Biochemist: The target is an RNA polymerase sigma-70 factor from Bacteroidales, possibly just one domain of it, and the binder is a 63-residue minibinder.

Target sequence: MEKNINHKEQDLIYALKEGSHKAFDAIYKIYARRLYAYSLLFTKSHEEAKEVVQDVFIKLWMSRTKIRQEETLRSLLFIIAKNYLINSYRSKINSPVYEEFIMHKETMIVNDTEYQVEYHDFLNKFNKAMEYLPPTQRKIVTLSKIYQFSNKEIVEKLSLSEQTVKNQLSLGLKTLREKLGIAYFFYILFFVN

Starting binder: MTESDKKLYKALEALIKFLDSKKAGDKEETKKNLKEVKEELDKMTPEEKEEFFEIVDEYLASL

The two are predicted to dock like this:
């Protein structure tokens, strides 16, 4: 499925580089929705998210002749969006203080009995969900999401290819989402940096 | 804007409120907002949920 999309995207990249407005419109229709949703988490404003999407596509058009044919449109568009959003909206970004959170996570829950019950229930479900992962996949997820190592660092630690690390992490996170459902947001709450 | 778009944006709005209340330390609002996120996700198909989580994962990876 993704391979078939890549062939269609290569045709769109080629046409875009040649100045095709039709290709540009097609790319917009494919990606505008996801870019909007992604941008909304940064801007916390629907109007500003719309403006970001417009600015990203303007940048794509203005730099169209410099696009490498082997690029993926998704990667390029999201890199442009990320750079714009991080630089423009840093103060609005929700980011837990990771080191404080790790040092005090047991004590952070002590003052709210209902919240403490939800946290312990999450830990039980999370640990059970982790048992569904093959050993190598479980280790990769642990290093990435609990210990916050980059994919490159995990590659070095485990002597695996970067593609293997990416694939195993993706499969492991998918399994965790399937097993945990909404409890996945407690994962976000406690393990996001 | 499609019905699928409306579901996605509503779930993302609920997530933003949850994260904001968590950052502010408002425990009662955090619990309320988490419940709202659960309710919005329960309205989604598996494919819609996967898209929601992919967007959230990409956002978190950007931080």
């Amino acid at each position: 499925m993704e391979k078939n999309i890549n062939h269609k995207e290569q045709d769109l990249i080629y046409a875009l580089k040649e100045g095709s407005h039709k290709a540009f419109d097609a790319i917009y229709k494919i990606y505008a929705r996801r870019l909007y949703a992604y941008s909304l988490l940064f801007t916390k404003s629907h109007e500003e998210a719309k403006e970001v999407v417009q600015d990203v596509f303007i940048k794509l058009w203005m730099s169209r002749t410099k696009i490498r044919q082997e690029e993926t449109l998704r990667s390029l568009l999201f890199i442009i969006a990320k750079n714009y959003l991080i630089n423009s909206y840093r103060s609005k970004i929700n980011s837990p203080v990771y080191e404080e959170f790790i040092m005090h996570k047991e004590t952070m829950i002590v003052n709210d009995t209902e919240y403490q019950v939800e946290y312990h229930d999450f830990l039980n479900k999370f640990n059970k969900a982790m048992e569904y992962l093959p050993p190598t996949q479980r280790k990769i997820v642990t290093l990435s999401k609990i210990y916050q190592f980059s994919n490159k660092e995990i590659v070095e630690k485990l002597s695996l290819s970067e593609q293997t690390v990416k694939n195993q992490l993706s499969l492991g996170l998918k399994t965790l989402r399937e097993k945990l459902g909404i409890a996945y947001f407690f994962y976000i709450l406690f393990f996001v940096n | 804007m499609t019905e699928s778009d409306k579901k996605l944006y509503k779930a993302l709005e609920a997530l933003i409120k949850f994260l904001d209340s968590k950052k502010a330390g408002d425990k009662e609002e955090t619990k309320k907002n988490l419940k709202e996120v659960k309710e919005e996700l329960d309205k989604m198909t598996p494919e819609e949920k996967e898209e929601f989580f992919e967007i959230v994962d990409e956002y978190l990876a950007s931080l």

What does the site look like?

Structural biologist: It is mostly helical. Target residues A37, L40, L41 and F185 offer nonpolar surface, with R33, R34, H46 and R177 among the polar groups. None of these binders has been made or assayed, so all structures and binding effects are predictions.

Biochemist: The first trial is L12I, in binder helix 1, where leucine rests against target A37, L40 and L41.

Structural biologist: Predicted affinity rises, and this becomes the working design. Isoleucine keeps the same partners, while binder L8 picks up target R33 and binder L15 picks up target L41. Branching nearer the backbone may seat the helix more snugly.

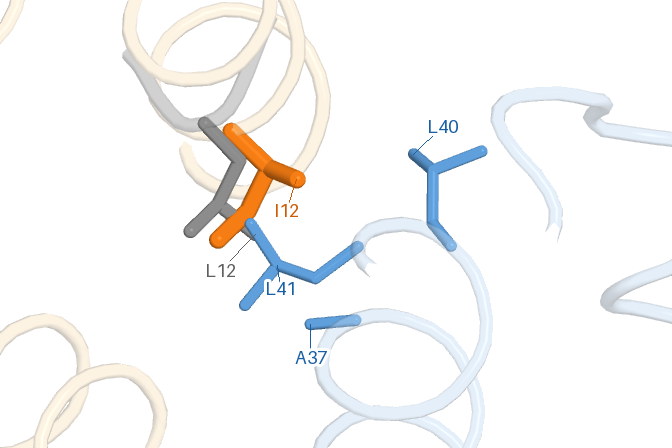
L12I beside target A37, L40 and L41, with the old side chain gray, the new one orange and target residues blue. These views use one predicted model apiece and draw its polar contacts as dashes; the text counts only contacts that most of the models share.

Biochemist: What about Y9L? That helix 1 tyrosine lies on target Y36 and A37.

Structural biologist: It is predicted to bind worse, so tyrosine stays. Leucine touches only Y36, and binder S4 loses a backbone hydrogen bond to target R33. The ring probably covers this surface better.

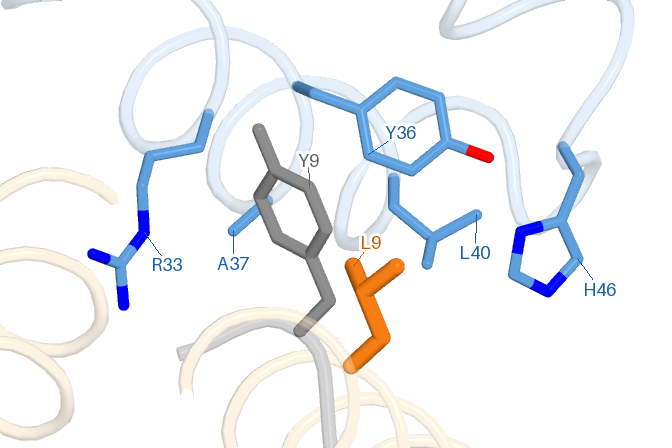
Y9L with target R33, Y36, A37, L40 and H46.

Biochemist: Next is L19V/D57V. L19 in helix 1 has no consistent partner; D57 in helix 3 forms a salt bridge with target R177 and a hydrogen bond with Y184.

Structural biologist: The pair is predicted to be neutral and is not kept. V19 grazes target N193, and V57 makes no lasting contact. The aspartate's bonds seem dispensable, unless the two changes offset each other.

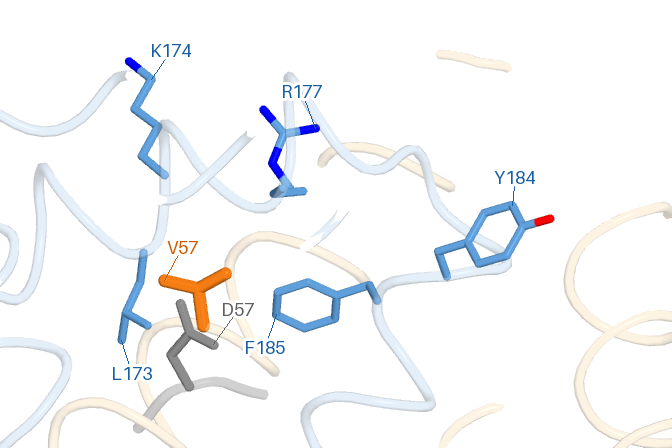
D57V with target R177, Y184 and F185.

Biochemist: And S4W? This serine near the start of helix 1 hydrogen-bonds to target R33.

Structural biologist: That is predicted to be beneficial and joins the working design. Tryptophan lies against R33. A broad aromatic face suits arginine's flat, charged tip, and may be worth more than hydrogen bonds that water can also supply.

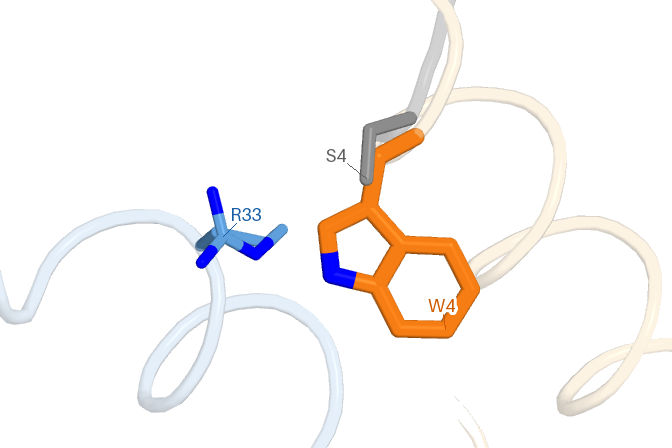
S4W beside target R33, with the old binder laid onto the new pose.

Biochemist: Then L8F/K49H. L8 in helix 1 touches target R33 and A37, and K49 in helix 3 touches target I182.

Structural biologist: Predicted affinity falls sharply, and both are dropped. The variant has no reliable placement on the target. Phenylalanine might crowd the space over A37, but either change could be responsible.

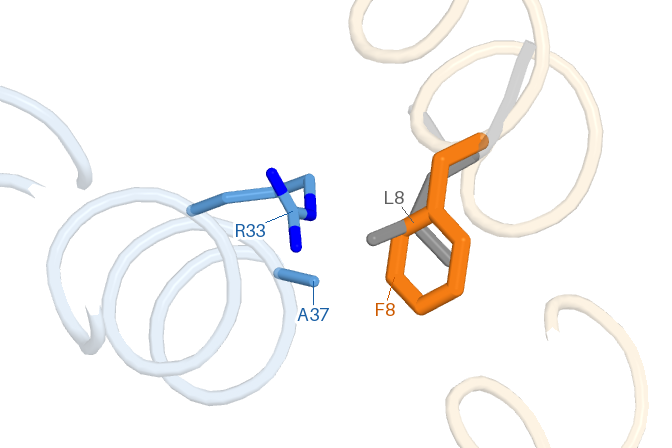
L8F with target R33 and A37, the variant laid onto the earlier design's pose.

Biochemist: How about E50R/F52K in helix 3? E50 pairs with target R177, and F52 rests on target F185.

Structural biologist: It is expected to be a much weaker binder and is set aside. No trustworthy binding arrangement emerges. Arginine could repel R177, and lysine would put a charge where a nonpolar ring sat; either could do the damage.

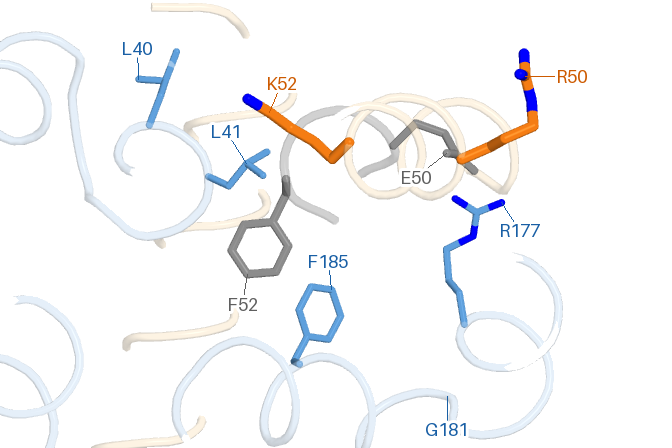
E50R/F52K with target L40, L41, R177 and F185.

Biochemist: Now K22R/L60I. K22 in helix 1 just brushes target N193, and L60 in helix 3 contacts target I188.

Structural biologist: Predicted affinity holds about level, so the working design stands. R22 hydrogen-bonds to the target backbone at L189 and V192, and I60 meets target K145, Y187 and V192. The new contacts bring no evident net gain.

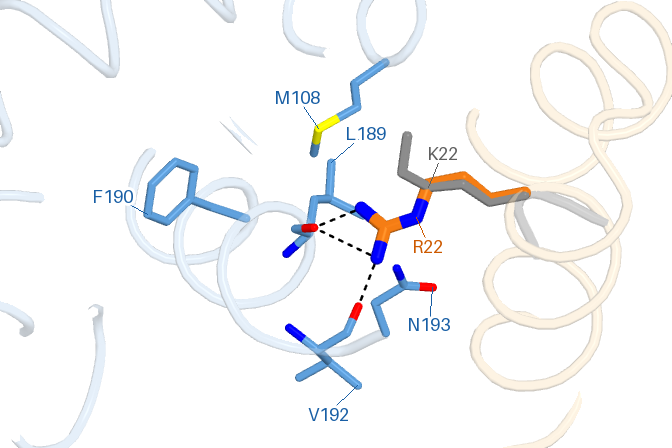
K22R with target L189, V192 and N193, the old binder laid onto the new pose.

Biochemist: What happens with E13L/E51K? E13 in helix 1 hydrogen-bonds to target H46, and E51 in helix 3 forms salt bridges with target R33 and R34.

Structural biologist: The pair is predicted to be highly deleterious and is discarded. Where it would sit is uncertain. Leucine cannot keep the bond to H46, and lysine would face two arginines, so both are suspects.

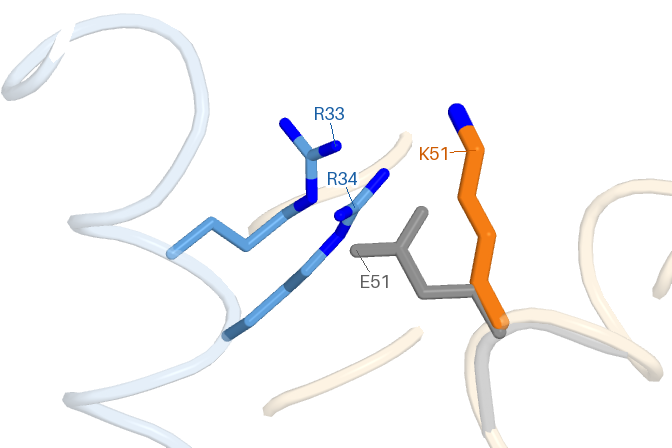
E51K with target R33 and R34, the variant laid onto the earlier design's pose.

Biochemist: And E13K/L19M? E13 again starts on target H46, and L19 now touches target N94.

Structural biologist: This is predicted to bind far worse and is not carried forward. The binder shifts, with K13 against target L40 and M19 against I188 and V192. Losing H46 may matter, though the methionine could contribute.

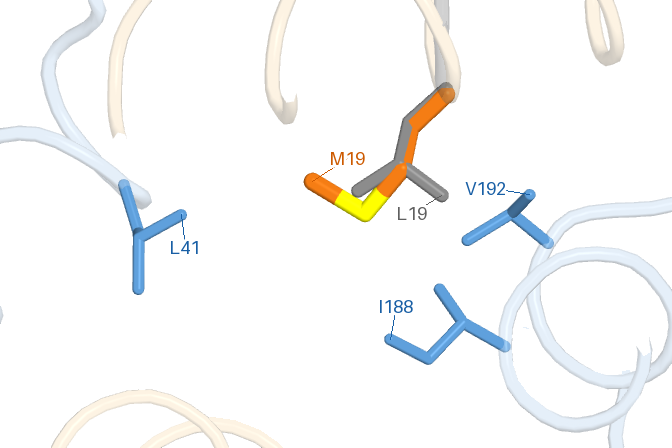
L19M with target L41, I188 and V192, the old binder laid onto the new pose.

Biochemist: Take F53Y. That helix 3 ring sits among target R177, I182, Y184 and F185.

Structural biologist: It is predicted to be harmless but no help, so phenylalanine stays. Tyrosine keeps all those partners except I182. There seems to be room for a hydroxyl, which gains no hydrogen bond to the target.

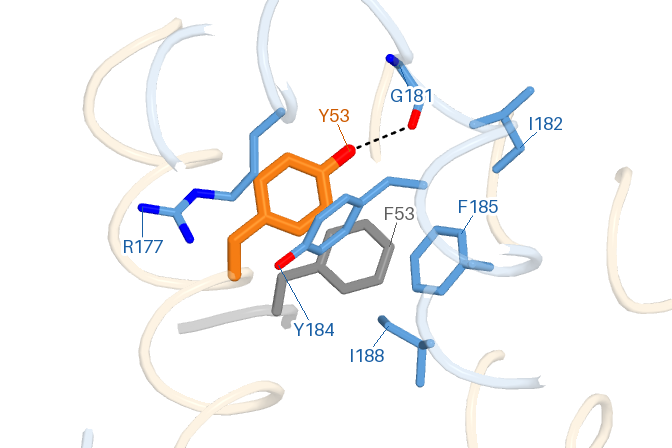
F53Y with target R177, I182, Y184 and F185.

Biochemist: What of D5Q, in helix 1? The aspartate lies against target R33 and forms a salt bridge with it.

Structural biologist: Predicted affinity falls, and D5 is retained. Glutamine still touches R33 but cannot form the salt bridge, which suggests the negative charge is what counts.

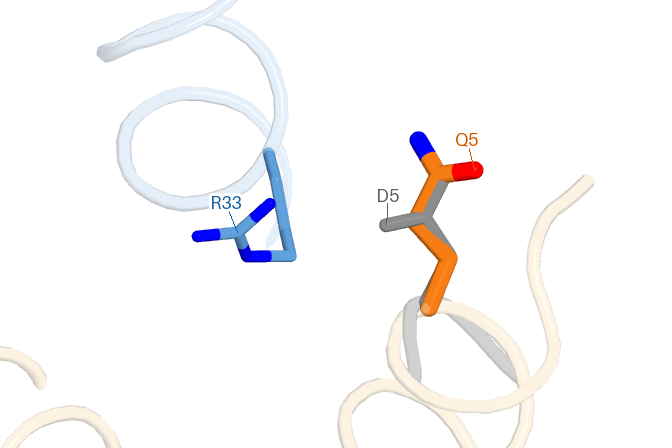
D5Q beside target R33, with the old binder laid onto the new pose.

Biochemist: Next, E13Q alone, at the glutamate bonded to target H46.

Structural biologist: It is predicted to be very harmful, so E13 remains. The complex can no longer be modelled with confidence. Glutamine is nearly the same size, so the carboxylate itself appears important, perhaps as a stronger hydrogen-bond acceptor for histidine. That could also account for both earlier trials at this position.

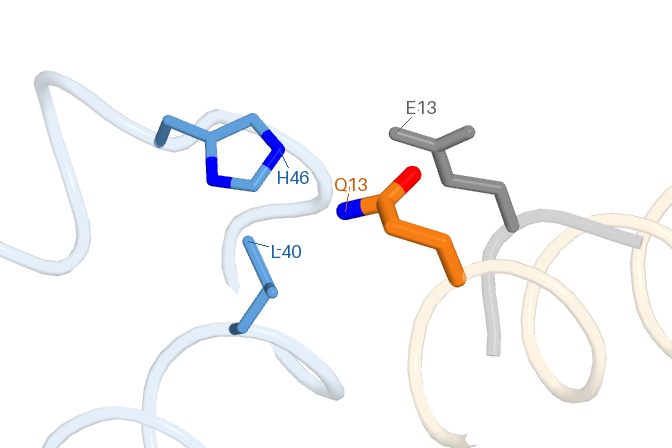
E13Q with target L40 and H46.

Biochemist: And L8M/L63R? L8 contacts target R33 and A37, while L63, at the binder's tail, touches target I93.

Structural biologist: Expect a far weaker binder from the predictions; neither change is kept. No dependable pose is found. Both replacements of L8 accompany large predicted losses, but each comes with another change, and arginine may simply suit the nonpolar I93 poorly.

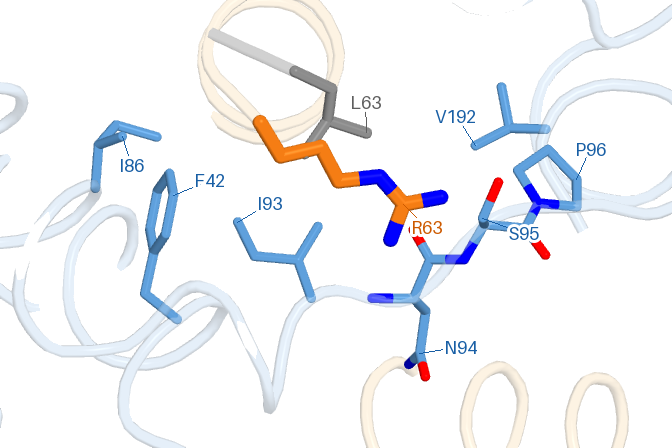
L63R with target F42, I93 and V192, the variant laid onto the earlier design's pose.

Biochemist: Consider K22M/I55V. K22 only skims target N193, and I55 in helix 3 sits on target R34, A37 and Y38.

Structural biologist: The pair is predicted to be helpful and enters the working design. M22 reaches target F101, V55 keeps the same neighbors, and binder E54 gains a salt bridge with target R34. Methionine may suit nonpolar surface, or valine may let helix 3 settle; their shares cannot be separated.

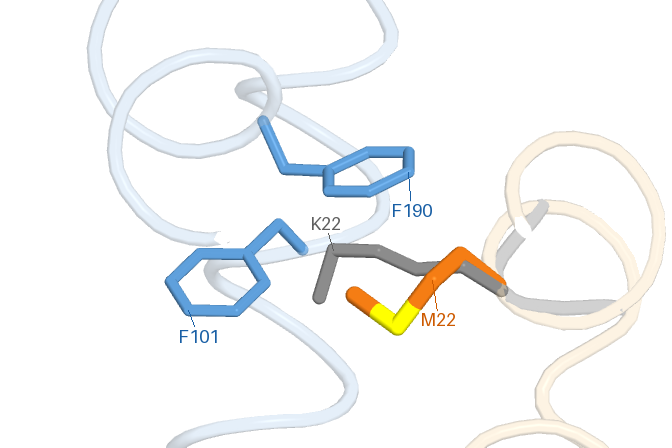
K22M with target F101 and F190, the old binder laid onto the new pose.

Biochemist: Then Y9F/E54K. Y9 now touches target R33, Y36 and A37, and E54 in helix 3 pairs with target R34 and R74.

Structural biologist: Predicted affinity falls steeply, and the working design is unchanged. F9 keeps Y36 and A37 but loses R33, while K54 puts a positive charge close to R34. Repulsion is a likely cause, though the missing hydroxyl may matter too.

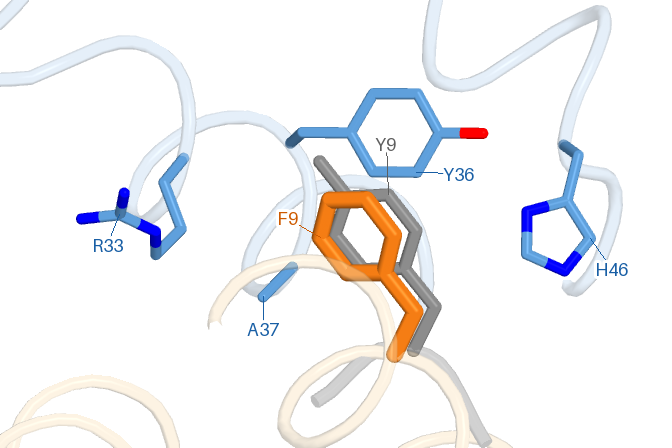
Y9F with target R33, Y36, A37 and H46.

Biochemist: What about D5K/F53Y? D5 has its salt bridge with target R33, and F53 lies on target R177 and F185.

Structural biologist: It is predicted to bind much worse and is left behind. The binder moves; K5 still touches R33, and Y53 keeps the ring's partners. Since F53Y alone is predicted to be neutral in an earlier design, the charge reversal is the likelier cause, consistent with D5Q.

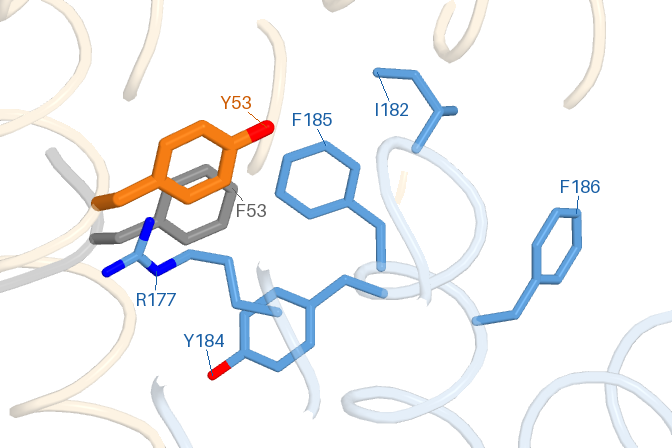
F53Y with target R177, Y184 and F185.

Biochemist: And F52W? In the current model, that helix 3 phenylalanine has no stable target contact.

Structural biologist: Predicted affinity is essentially unchanged, so F52 stays. Tryptophan reaches target F185, but the extra bulk apparently adds little.

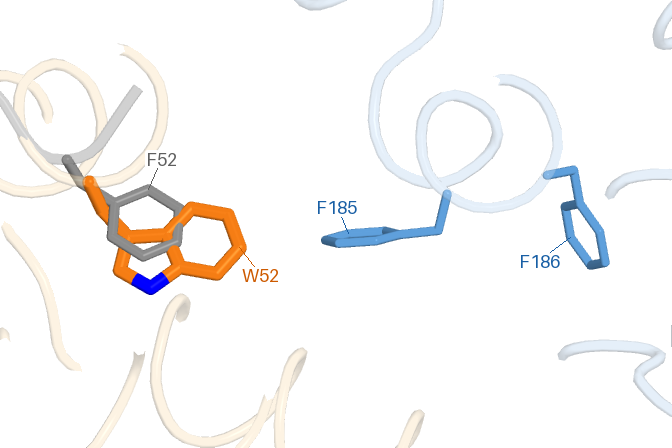
F52W with target F185 and F186.

Biochemist: Now K27D/Y59F. K27 in helix 2 touches target M108, and Y59 in helix 3 nestles against target Y38, L41 and F42.

Structural biologist: This is predicted to bind better, and both are kept. D27 has no regular partner, F59 keeps the same neighbors, and binder E51 regains a salt bridge with target R34. Removing a hydroxyl may suit that nonpolar patch, but the charge change could also help.

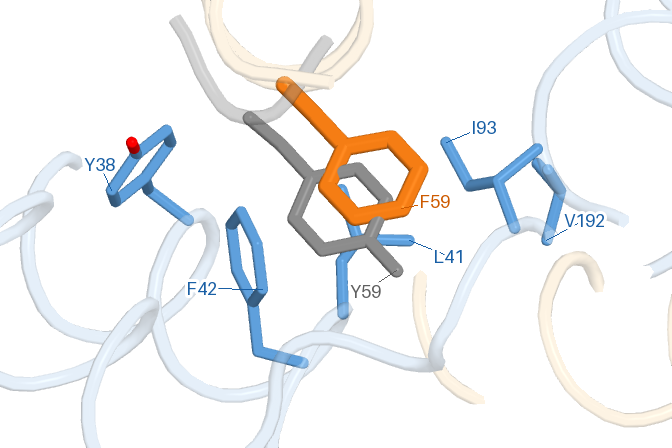
Y59F with target Y38, L41, F42, I93 and V192.

Biochemist: Which design comes out best overall?

Structural biologist: That one, carrying S4W/L12I/K22M/K27D/I55V/Y59F. It is predicted to bind far better than the start, with a confidently modelled interface.

Final binder: MTEWDKKLYKAIEALIKFLDSMKAGDDEETKKNLKEVKEELDKMTPEEKEEFFEVVDEFLASL

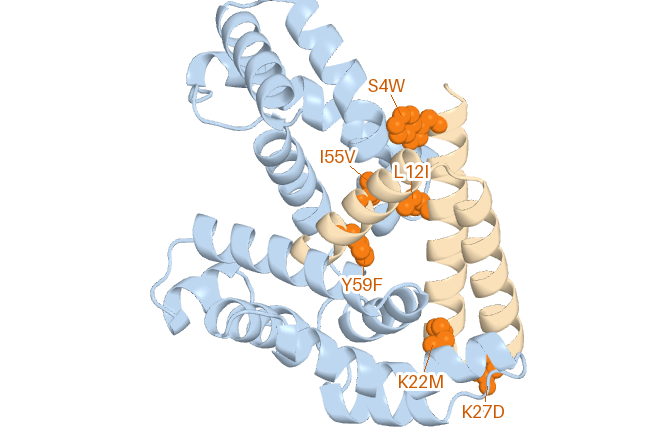
The final complex, with the target pale blue, the binder pale orange and side chains that differ from the start as orange spheres.

Biochemist: So what does this target want from a binder?

Structural biologist: The predictions favor helices 1 and 3 presenting nonpolar side chains flanked by acids. Single changes support tryptophan at binder position 4 and aspartate at 5 against target R33, tyrosine over leucine at 9, isoleucine at 12 on target A37, L40 and L41, and above all glutamate at 13 for target H46.

Paired changes give weaker support to M22, D27, V55 and F59, and to keeping L8 and the acids E50, E51 and E54 near the target's arginines. Binder positions 52 and 53 accept other aromatic rings by target F185, without predicted gain. The predictions argue against removing the charge at binder 5 or 13, and against placing lysine or arginine opposite target R33, R34 or R177.